# Side-chain replacements in a minibinder against Regulator of sigma D

A phenylalanine on a helix of the target, Regulator of sigma D, stood out in the modelled site, where side chains from two helices of a 79-residue minibinder closed around it. All structures and binding effects here were computed, not measured, and may be mistaken.

Target sequence: MLEGCKSAKERWGGVSDLIDGWLNERQNMLVLYCSMTGADPQGDDSRPLQEKLRNFCQLLVDYVSAGHFEIYEQLEQEAVEFGDKDALASSQQLFKAIQKNTGACLDFNDSCETLGNIAELQATLSMIGETLEERFSLEDQLIAMLHNSHKDEAGEYAVG

Starting binder: REKKRNLRKYLVLMDNKDEVDAFIKANDGSFDASFAYARALLKEHGKLTGPEDDEDIAFVLQFFMNHYMIYYKVFLGLN

Predicted complex (target, then binder):
């Protein structure tokens, strides 16, 4: 049979893998965040806080950039291919909230290089933690709306 | 560094979305005209920082215009 007759599952299975890799980056970023905030009671990561902060800020920019320039585009293109105008319309408010959230993430990133006061750093870390919690909720709603709702039509599931 | 530059420029375009959308529409989606407009807007907001600015602008404008065309044609471009 011809390769040109591949199912929608085969075309969009790569998007599921892309999302999974991106969510793995999210997890790596959260592990480092918890290491910096003292939410890790084992406390055996003795590396300097400034080094951890630099690494976190790099992961944050990588994660946010992948969202805007890799993930969100693929989600939108998938919804267009399935003709899901309702999902595209509903996603606009989520994207607007994410845009505002991105500004807060970048503002945190800018402050990383100038923070010399531990108390000020802890307050800033608390704020970025709340910002990321909101962001992940918005992104999870996007994935549910734009990708998971079409997963059944494209052949449901992740390899278990 | 490159990712942060792109994100900052992209946010300026998105923060001024109504104005940028209107320019794109008035110029029939011309990439060259929109590039010149975006560059002027970024200069006004102090986001032109070095020799890679034009490459950055081309990258983020492509995403901005793709988003504009999708939503204009599918959601807002009802005719």
């Amino acid at each position: 049979m011809l390769e040109g007759c591949k199912s929608a599952k085969e075309r969009w299975g790569g998007v599921s893998d892309l999302i999974d890799g991106w969510l793995n980056e999210r997890q790596n970023m959260l592990v480092l965040y918890c290491s910096m905030t003292g939410a890790d009671p084992q406390g055996d990561d003795s590396r300097p806080l400034q080094e951890k902060l630099r690494n976190f800020c790099q992961l944050l920019v990588d994660y946010v950039s992948a969202g805007h320039f890799e993930i969100y585009e693929q989600l939108e293109q998938e919804a267009v291919e399935f003709g899901d105008k309702d999902a595209l319309a509903s996603s606009q408010q989520l994207f607007k909230a994410i845009q505002k959230n991105t500004g807060a993430c970048l503002d945190f990133n800018d402050s990383c290089e100038t923070l010399g006061n531990i108390a000020e750093l802890q307050a800033t870390l608390s704020m970025i933690g709340e910002t990321l919690e909101e962001r992940f909720s918005l992104e999870d709603q996007l994935i549910a709306m734009l990708h998971n709702s079409h997963k059944d039509e494209a052949g449901e599931y992740a390899v278990g | 560094r490159e990712k942060k530059r792109n994100l900052r420029k992209y946010l300026v375009l998105m923060d001024n979305k109504d104005e940028v959308d209107a320019f794109i529409k008035a110029n029939d989606g011309s990439f060259d005209a929109s590039f010149a407009y975006a560059r002027a807007l970024l200069k006004e907001h102090g986001k032109l920082t070095g020799p890679e600015d034009d490459e950055d602008i081309a990258f983020v404008l492509q995403f901005f215009m793709n988003h504009y065309m999708i939503y204009y044609k599918v959601f807002l471009g009802l005719n």

That residue, target Phe69, met Asn6, Leu7 and Tyr10 of binder helix 1 and Phe59, Val60 and Phe63 of binder helix 3. Each mutant was compared with its parent, the best design up to that point. Residues below belong to the binder unless assigned to the target.

## Tyr71Arg

In terms of predicted binding, Tyr71Arg left the binder on par with the parent. Arginine lay against target Gln92 as the helix 3 tyrosine had, suggesting that this contact did not require a ring. The starting design remained the parent.

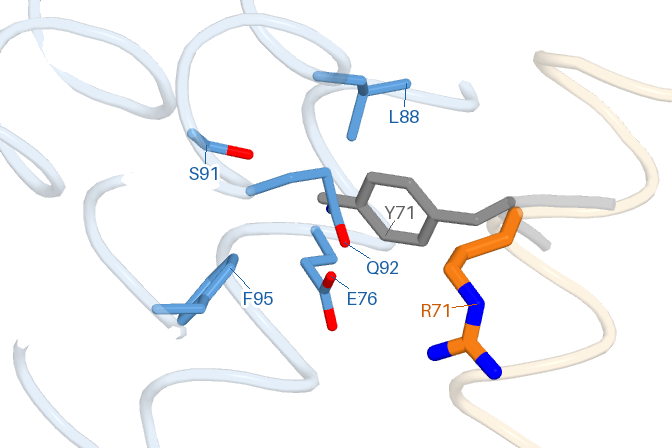
Tyr71Arg near target Glu76, Leu88 and Gln92, with the old side chain gray, the new one orange and target residues blue. Here and below, any dashes link polar atoms that lie close in one sampled model; the text goes by what most predictions agree on, which may be fewer bonds.

## Tyr10Phe

The Tyr10Phe mutant's predicted affinity was maintained. Both rings rested on target His68 and Phe69, so the hydroxyl appeared dispensable. The replacement was not kept.

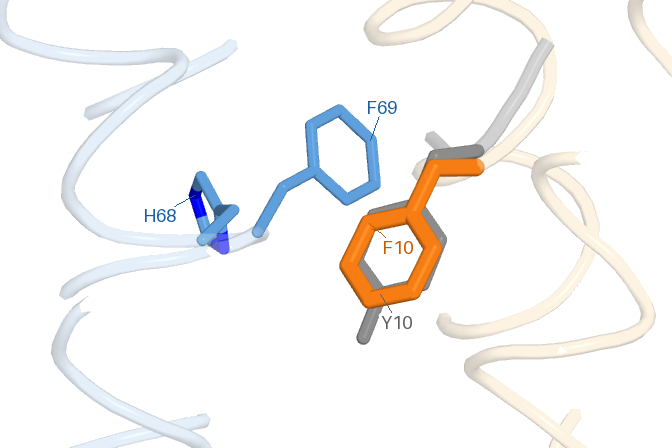
Tyr10Phe beside target His68 and Phe69.

## Phe59Leu

With Phe59Leu, computed affinity held, and the parent stayed. Leucine lost the contact with target Phe69, and Phe63 lost target Glu73. Tyr71 gained contact with target Glu76 and a hydrogen bond to target Gln92, possibly compensating.

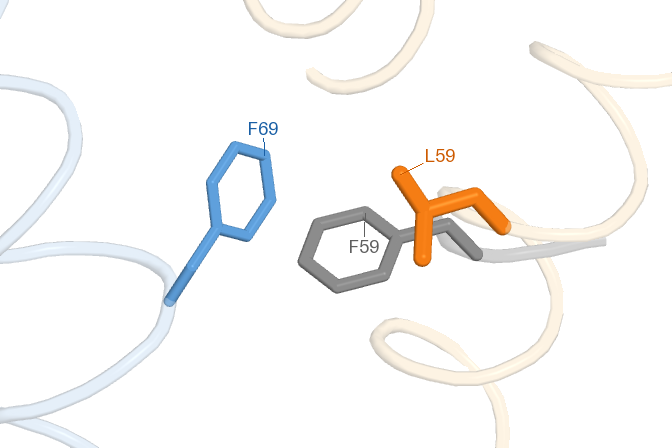
Phe59Leu beside target Phe69.

## Tyr10His, Met14Thr and Phe59Val

Together, Tyr10His, Met14Thr and Phe59Val made predicted binding far inferior to the parent's, and were dropped. His10 kept the ring contacts and added a hydrogen bond to target His68. However, Thr14 in helix 1 lost the backbone hydrogen bond to target Gln99, and Val59 fell short of target Phe69. The smaller side chains may have buried less surface, but their effects could not be separated.

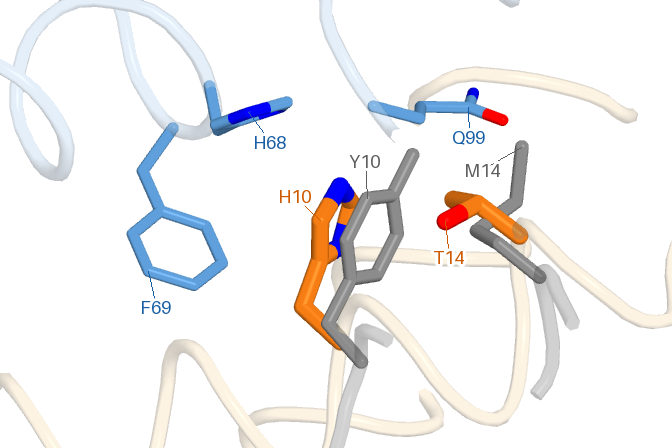
Tyr10His and Met14Thr with target His68, Phe69 and Gln99.

## Lys3Arg, Met14His and Tyr71His

The predicted affinity of the Lys3Arg, Met14His and Tyr71His mutant decreased sharply, and it was set aside. Arg3 in helix 1 preserved the salt bridge to target Asp62, and His14 hydrogen-bonded to target Gln99, although the backbone bond was gone. His71 only grazed target Gln92. These modest shifts did not readily explain so large a loss.

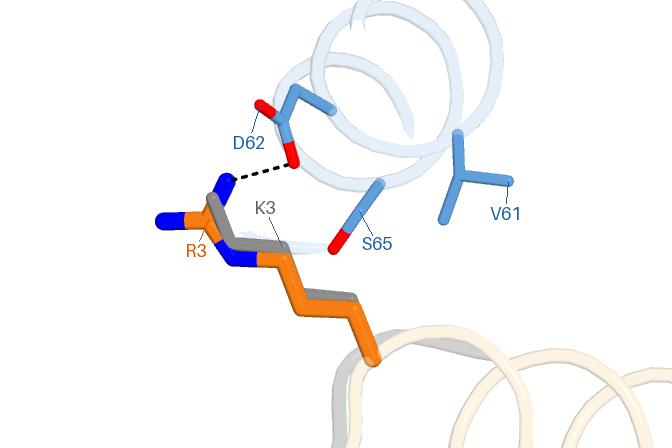
Lys3Arg with target Val61, Asp62 and Ser65.

## Asp15Ile, Asn66His and Tyr71Met

As a result of Asp15Ile, Asn66His and Tyr71Met, computed affinity fell steeply, and the parent was retained. In the parent, Asp15 of helix 1 hydrogen-bonded to target Gln99, while in helix 3 Asn66 brushed target Glu73 and Tyr71 met target Gln92. The mutant could not be placed reliably on the target, leaving its contacts unknown.

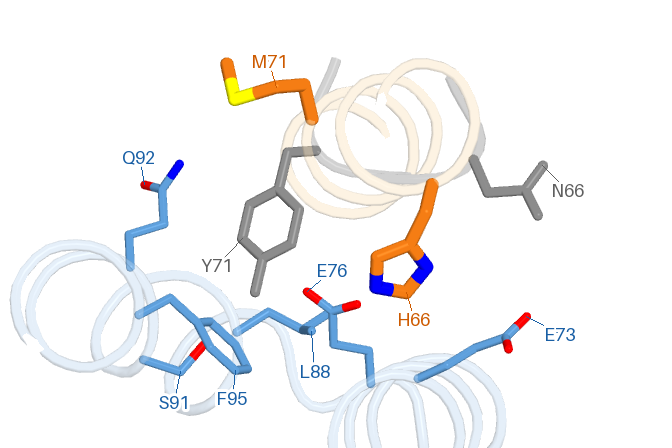
Tyr71Met and Asn66His laid onto the parent's pose, near target Glu73, Glu76 and Gln92.

## Asp56Glu

Asp56Glu made the binder superior to the parent in predicted binding. Neither acid at this helix 3 position touched the target consistently. Ile70 gained contact with target Val80, but had also done so in the Tyr71Arg mutant without net benefit, so the cause remained unclear. This mutant became the parent.

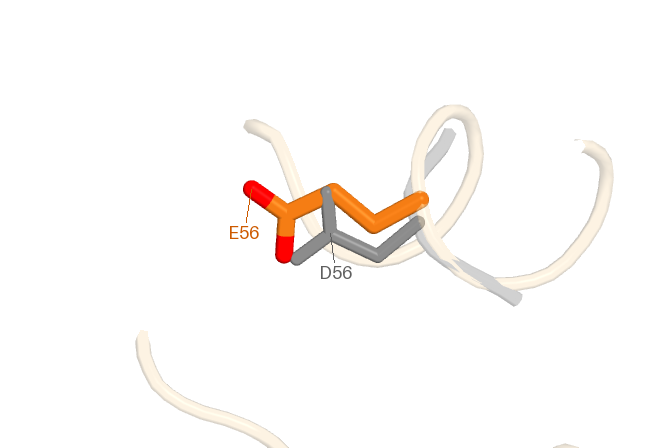
Asp56Glu, with no target residue near enough to draw.

## Arg8Trp, Phe75Gln and Asn79Gln

The mutant carrying Arg8Trp, Phe75Gln and Asn79Gln maintained its expected affinity and was not adopted. In helix 1, Trp8 exchanged a salt bridge with target Asp110 for contact with target Leu106. Gln75 in helix 3 lost target Ala89, and loop position 79 stayed unengaged. New contacts, including Ile70 against target Leu88, may have offset the losses.

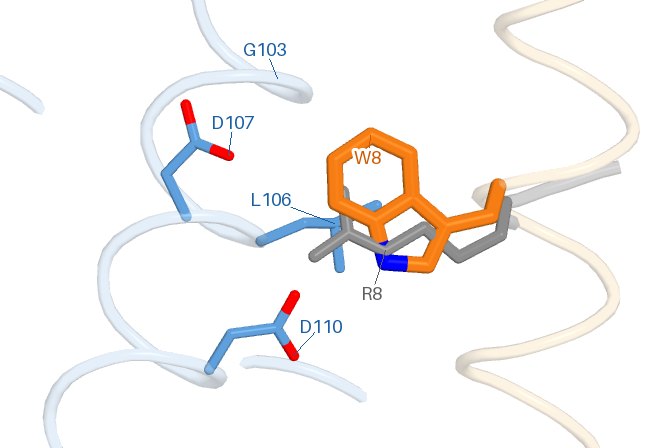
Arg8Trp with target Leu106, Asp107 and Asp110.

## Lys3Ile, Asn6Tyr and Arg8Lys

With Lys3Ile, Asn6Tyr and Arg8Lys, modelled affinity decreased, and the parent stayed. Ile3 touched target Ser65 and Phe69 but gave up the salt bridge to target Asp62. Tyr6 still met target Phe69, and Lys8 still paired with target Asp110, while Leu7 lost target Ser65. No single replacement could be blamed.

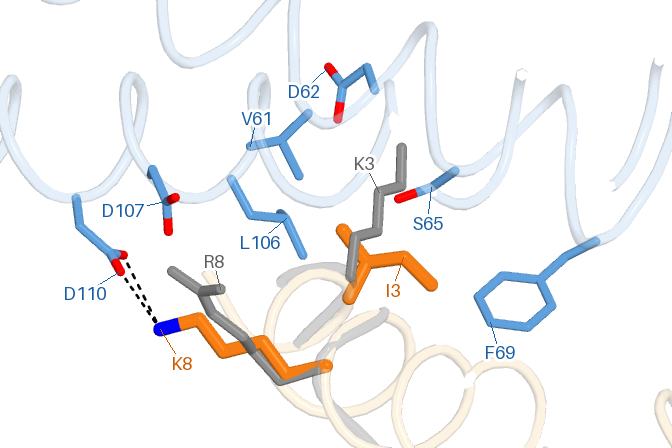
Lys3Ile and Arg8Lys with target Asp62, Ser65, Phe69 and Asp110.

## Asp15Leu

Asp15Leu made predicted binding far inferior to the parent's and was rejected. Leucine's side chain could not reproduce the hydrogen bond to target Gln99, and no dependable binding arrangement emerged. Together with the earlier mutant containing Asp15Ile, this suggested that the position needed a polar group.

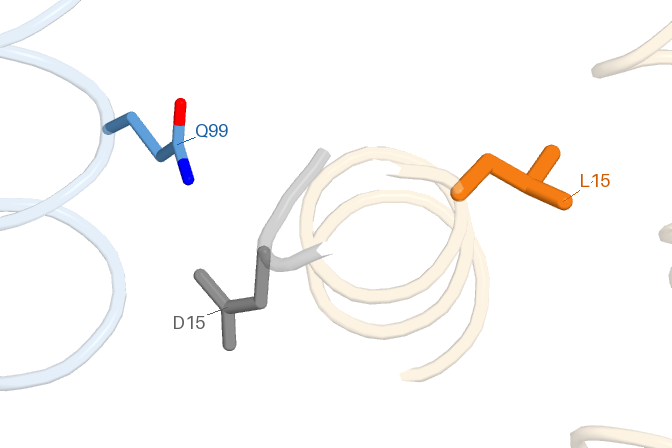
Asp15Leu laid onto the parent's pose, beside target Gln99.

## Val74Ser

The Val74Ser mutant's computed affinity was maintained. Valine in helix 3 had leaned on target Lys85 and Leu88, whereas serine only skimmed target Val80. Asn66 also lost a hydrogen bond to target Glu73, but Lys4 and Leu11 gained contacts with target Leu106 and Gln99, respectively, perhaps restoring the balance. The parent was unchanged.

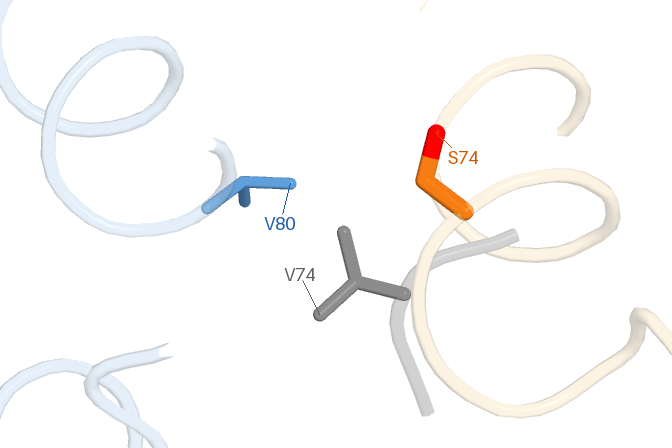
Val74Ser near target Val80, with the parent laid onto the mutant's pose.

## Phe63Thr

As a result of Phe63Thr, predicted affinity increased. Threonine kept the contact with target Phe69 and released target Glu73, against which Asn66 now settled. His67 gained contact with target Glu76, and Leu11 with target Gln99. Removing the bulky ring may have let helix 3 sit closer. The replacement was carried forward alongside Asp56Glu.

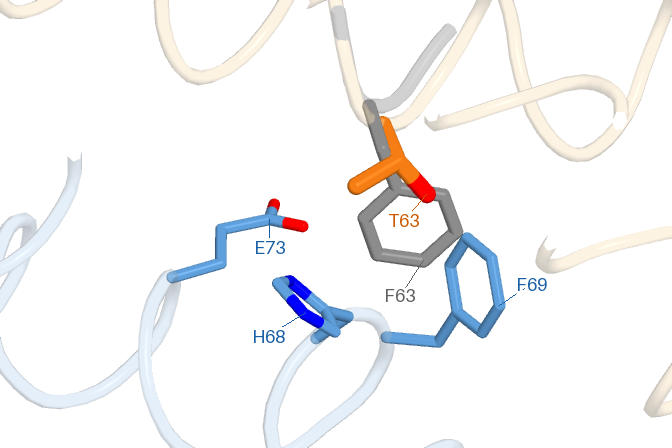
Phe63Thr with target His68, Phe69 and Glu73.

## Arg1Ser, Met14Leu and Tyr72Ala

Arg1Ser, Met14Leu and Tyr72Ala together made the binder superior in modelled binding, and all entered the parent. The terminal Ser1 lightly touched target Val61, Leu14 preserved methionine's contacts with target Gln99, and position 72 in helix 3 stayed off the interface. Neighbouring Tyr71 gained hydrogen bonds to target Glu76 and the backbone of target Leu88, a plausible source of the improvement.

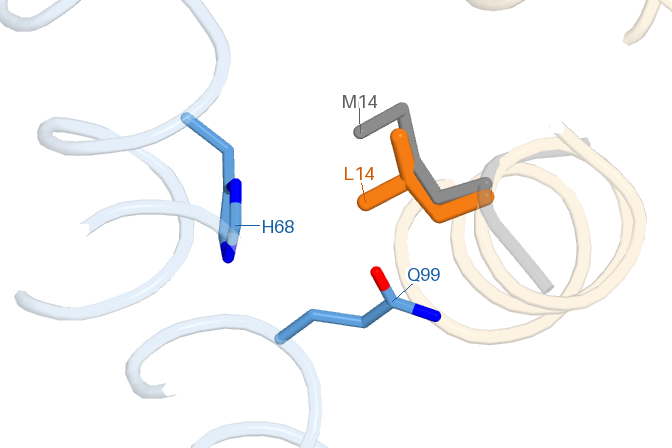
Met14Leu with target His68 and Gln99.

## Leu14Met

The Leu14Met mutant's predicted affinity was maintained. Both residues lay against target Gln99 and hydrogen-bonded to it through the backbone. This reversal implied that the preceding gain owed more to Arg1Ser, Tyr72Ala or both. Leu14 was retained.

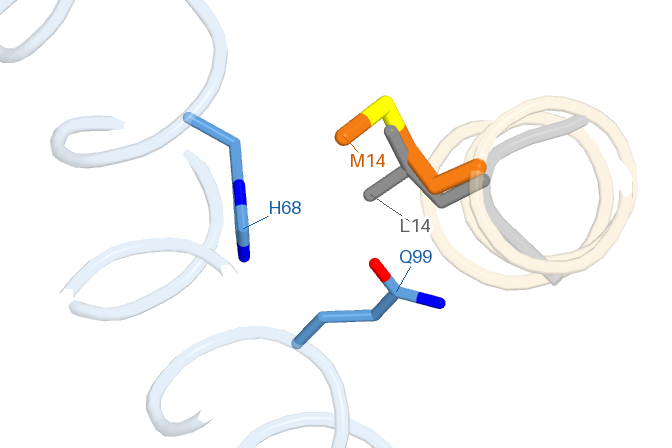
Leu14Met with target His68 and Gln99.

## Lys3Tyr

With Lys3Tyr, expected affinity held, and the parent kept its lysine. Tyrosine lost the salt bridge to target Asp62 but lay against that residue and target Val61, so ring contact apparently could stand in for charge pairing.

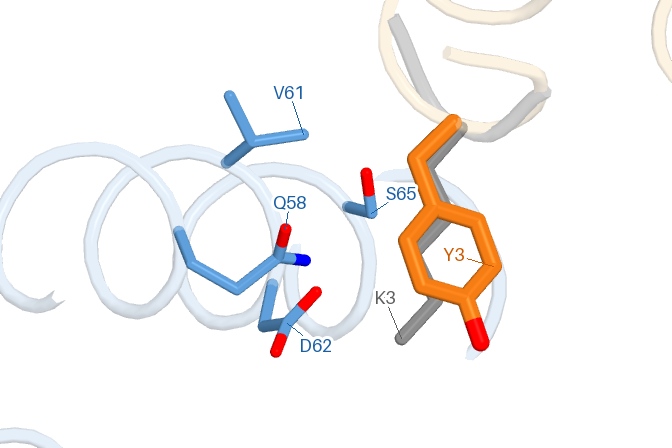
Lys3Tyr with target Val61, Asp62 and Ser65.

## Phe35Tyr

Phe35Tyr left predicted binding on par with the parent's and was not kept. Neither ring at this helix 2 position engaged the target, which probably explained the indifference to an added hydroxyl.

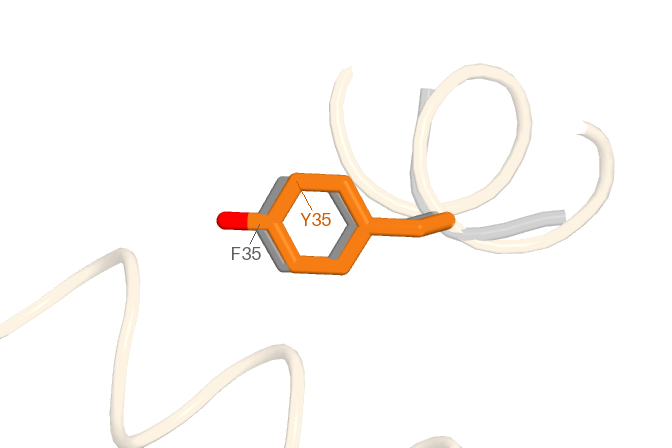
Phe35Tyr, with no target residue close enough to show.

## Leu7Gln

The Leu7Gln mutant's computed affinity decreased greatly, and it was discarded. Leucine had nestled among target Val64, Ser65, His68, Phe69 and Leu106. Glutamine hydrogen-bonded to target Ser65 but lost target His68, while Tyr71 lost its bonds to target Glu76 and Leu88. Burying an amide in this largely nonpolar pocket probably cost more than the new bond repaid.

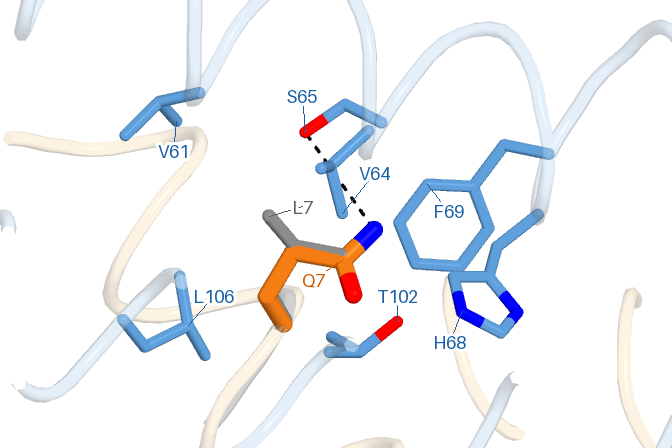
Leu7Gln among target Val64, Ser65, His68, Phe69 and Leu106.

## Lys4Arg, Leu11Asp and Val74Arg

As a result of Lys4Arg, Leu11Asp and Val74Arg, predicted affinity decreased, and the parent stood. In helix 1, Arg4 kept the salt bridge to target Asp110 but lost target Asn109. Asp11 traded contact with target Thr102 for a hydrogen bond to target Gln99, possibly displacing the Leu14 backbone bond, which disappeared. Arg74 kept target Leu88 but lost target Val80 and Lys85. Individual contributions remained unresolved.

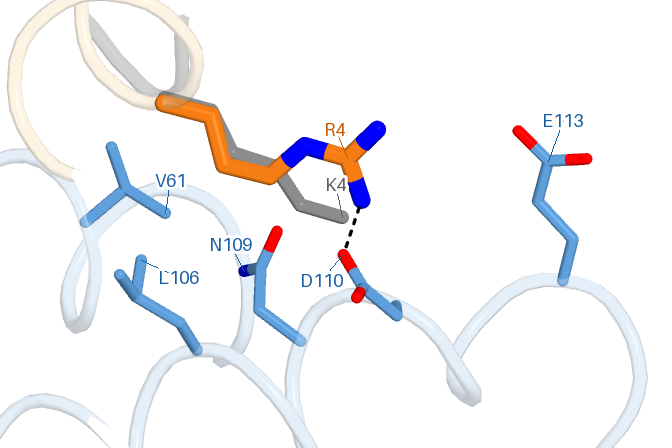
Lys4Arg with target Asn109, Asp110 and Glu113.

## The final design and the target's preferences

The best design combined Arg1Ser, Met14Leu, Asp56Glu, Phe63Thr and Tyr72Ala. It was predicted to bind far better than the starting design, with a confidently modelled interface.

Final binder: SEKKRNLRKYLVLLDNKDEVDAFIKANDGSFDASFAYARALLKEHGKLTGPEDDEEIAFVLQTFMNHYMIYAKVFLGLN

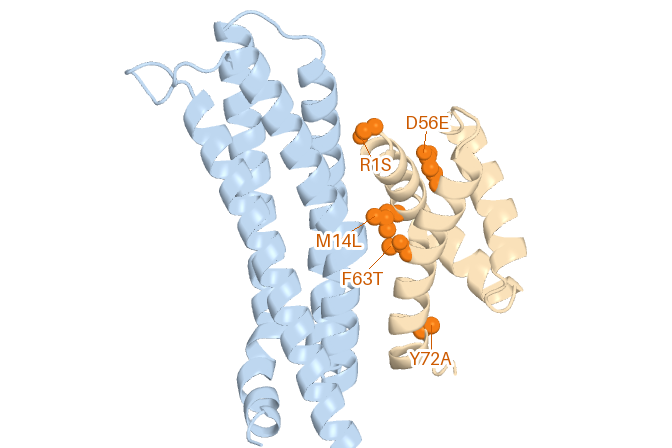
The final complex, with the target pale blue, the binder pale orange and side chains differing from the start as orange spheres.

On helix 1, the predictions favored nonpolar Leu7 in the pocket beside target Phe69, tyrosine or phenylalanine at position 10, and leucine or methionine at position 14 next to a hydrogen-bonding Asp15, both facing target Gln99. Lys3 paired with target Asp62, and Lys4 and Arg8 with target Asp110, although aromatic residues were tolerated at positions 3 and 8.

On helix 3, they favored threonine over phenylalanine at position 63, with Asn66, His67 and Tyr71 supplying hydrogen bonds to target Glu73 and Glu76. Glutamate was preferred to aspartate at position 56 despite lying outside the interface, while positions 59 and 74 tolerated some loss of contact.

The clearest things to avoid, by these predictions, were a polar residue at position 7 and an aliphatic one at position 15. Mutants that lost the backbone bond between position 14 and target Gln99 also fared poorly, though each carried several replacements.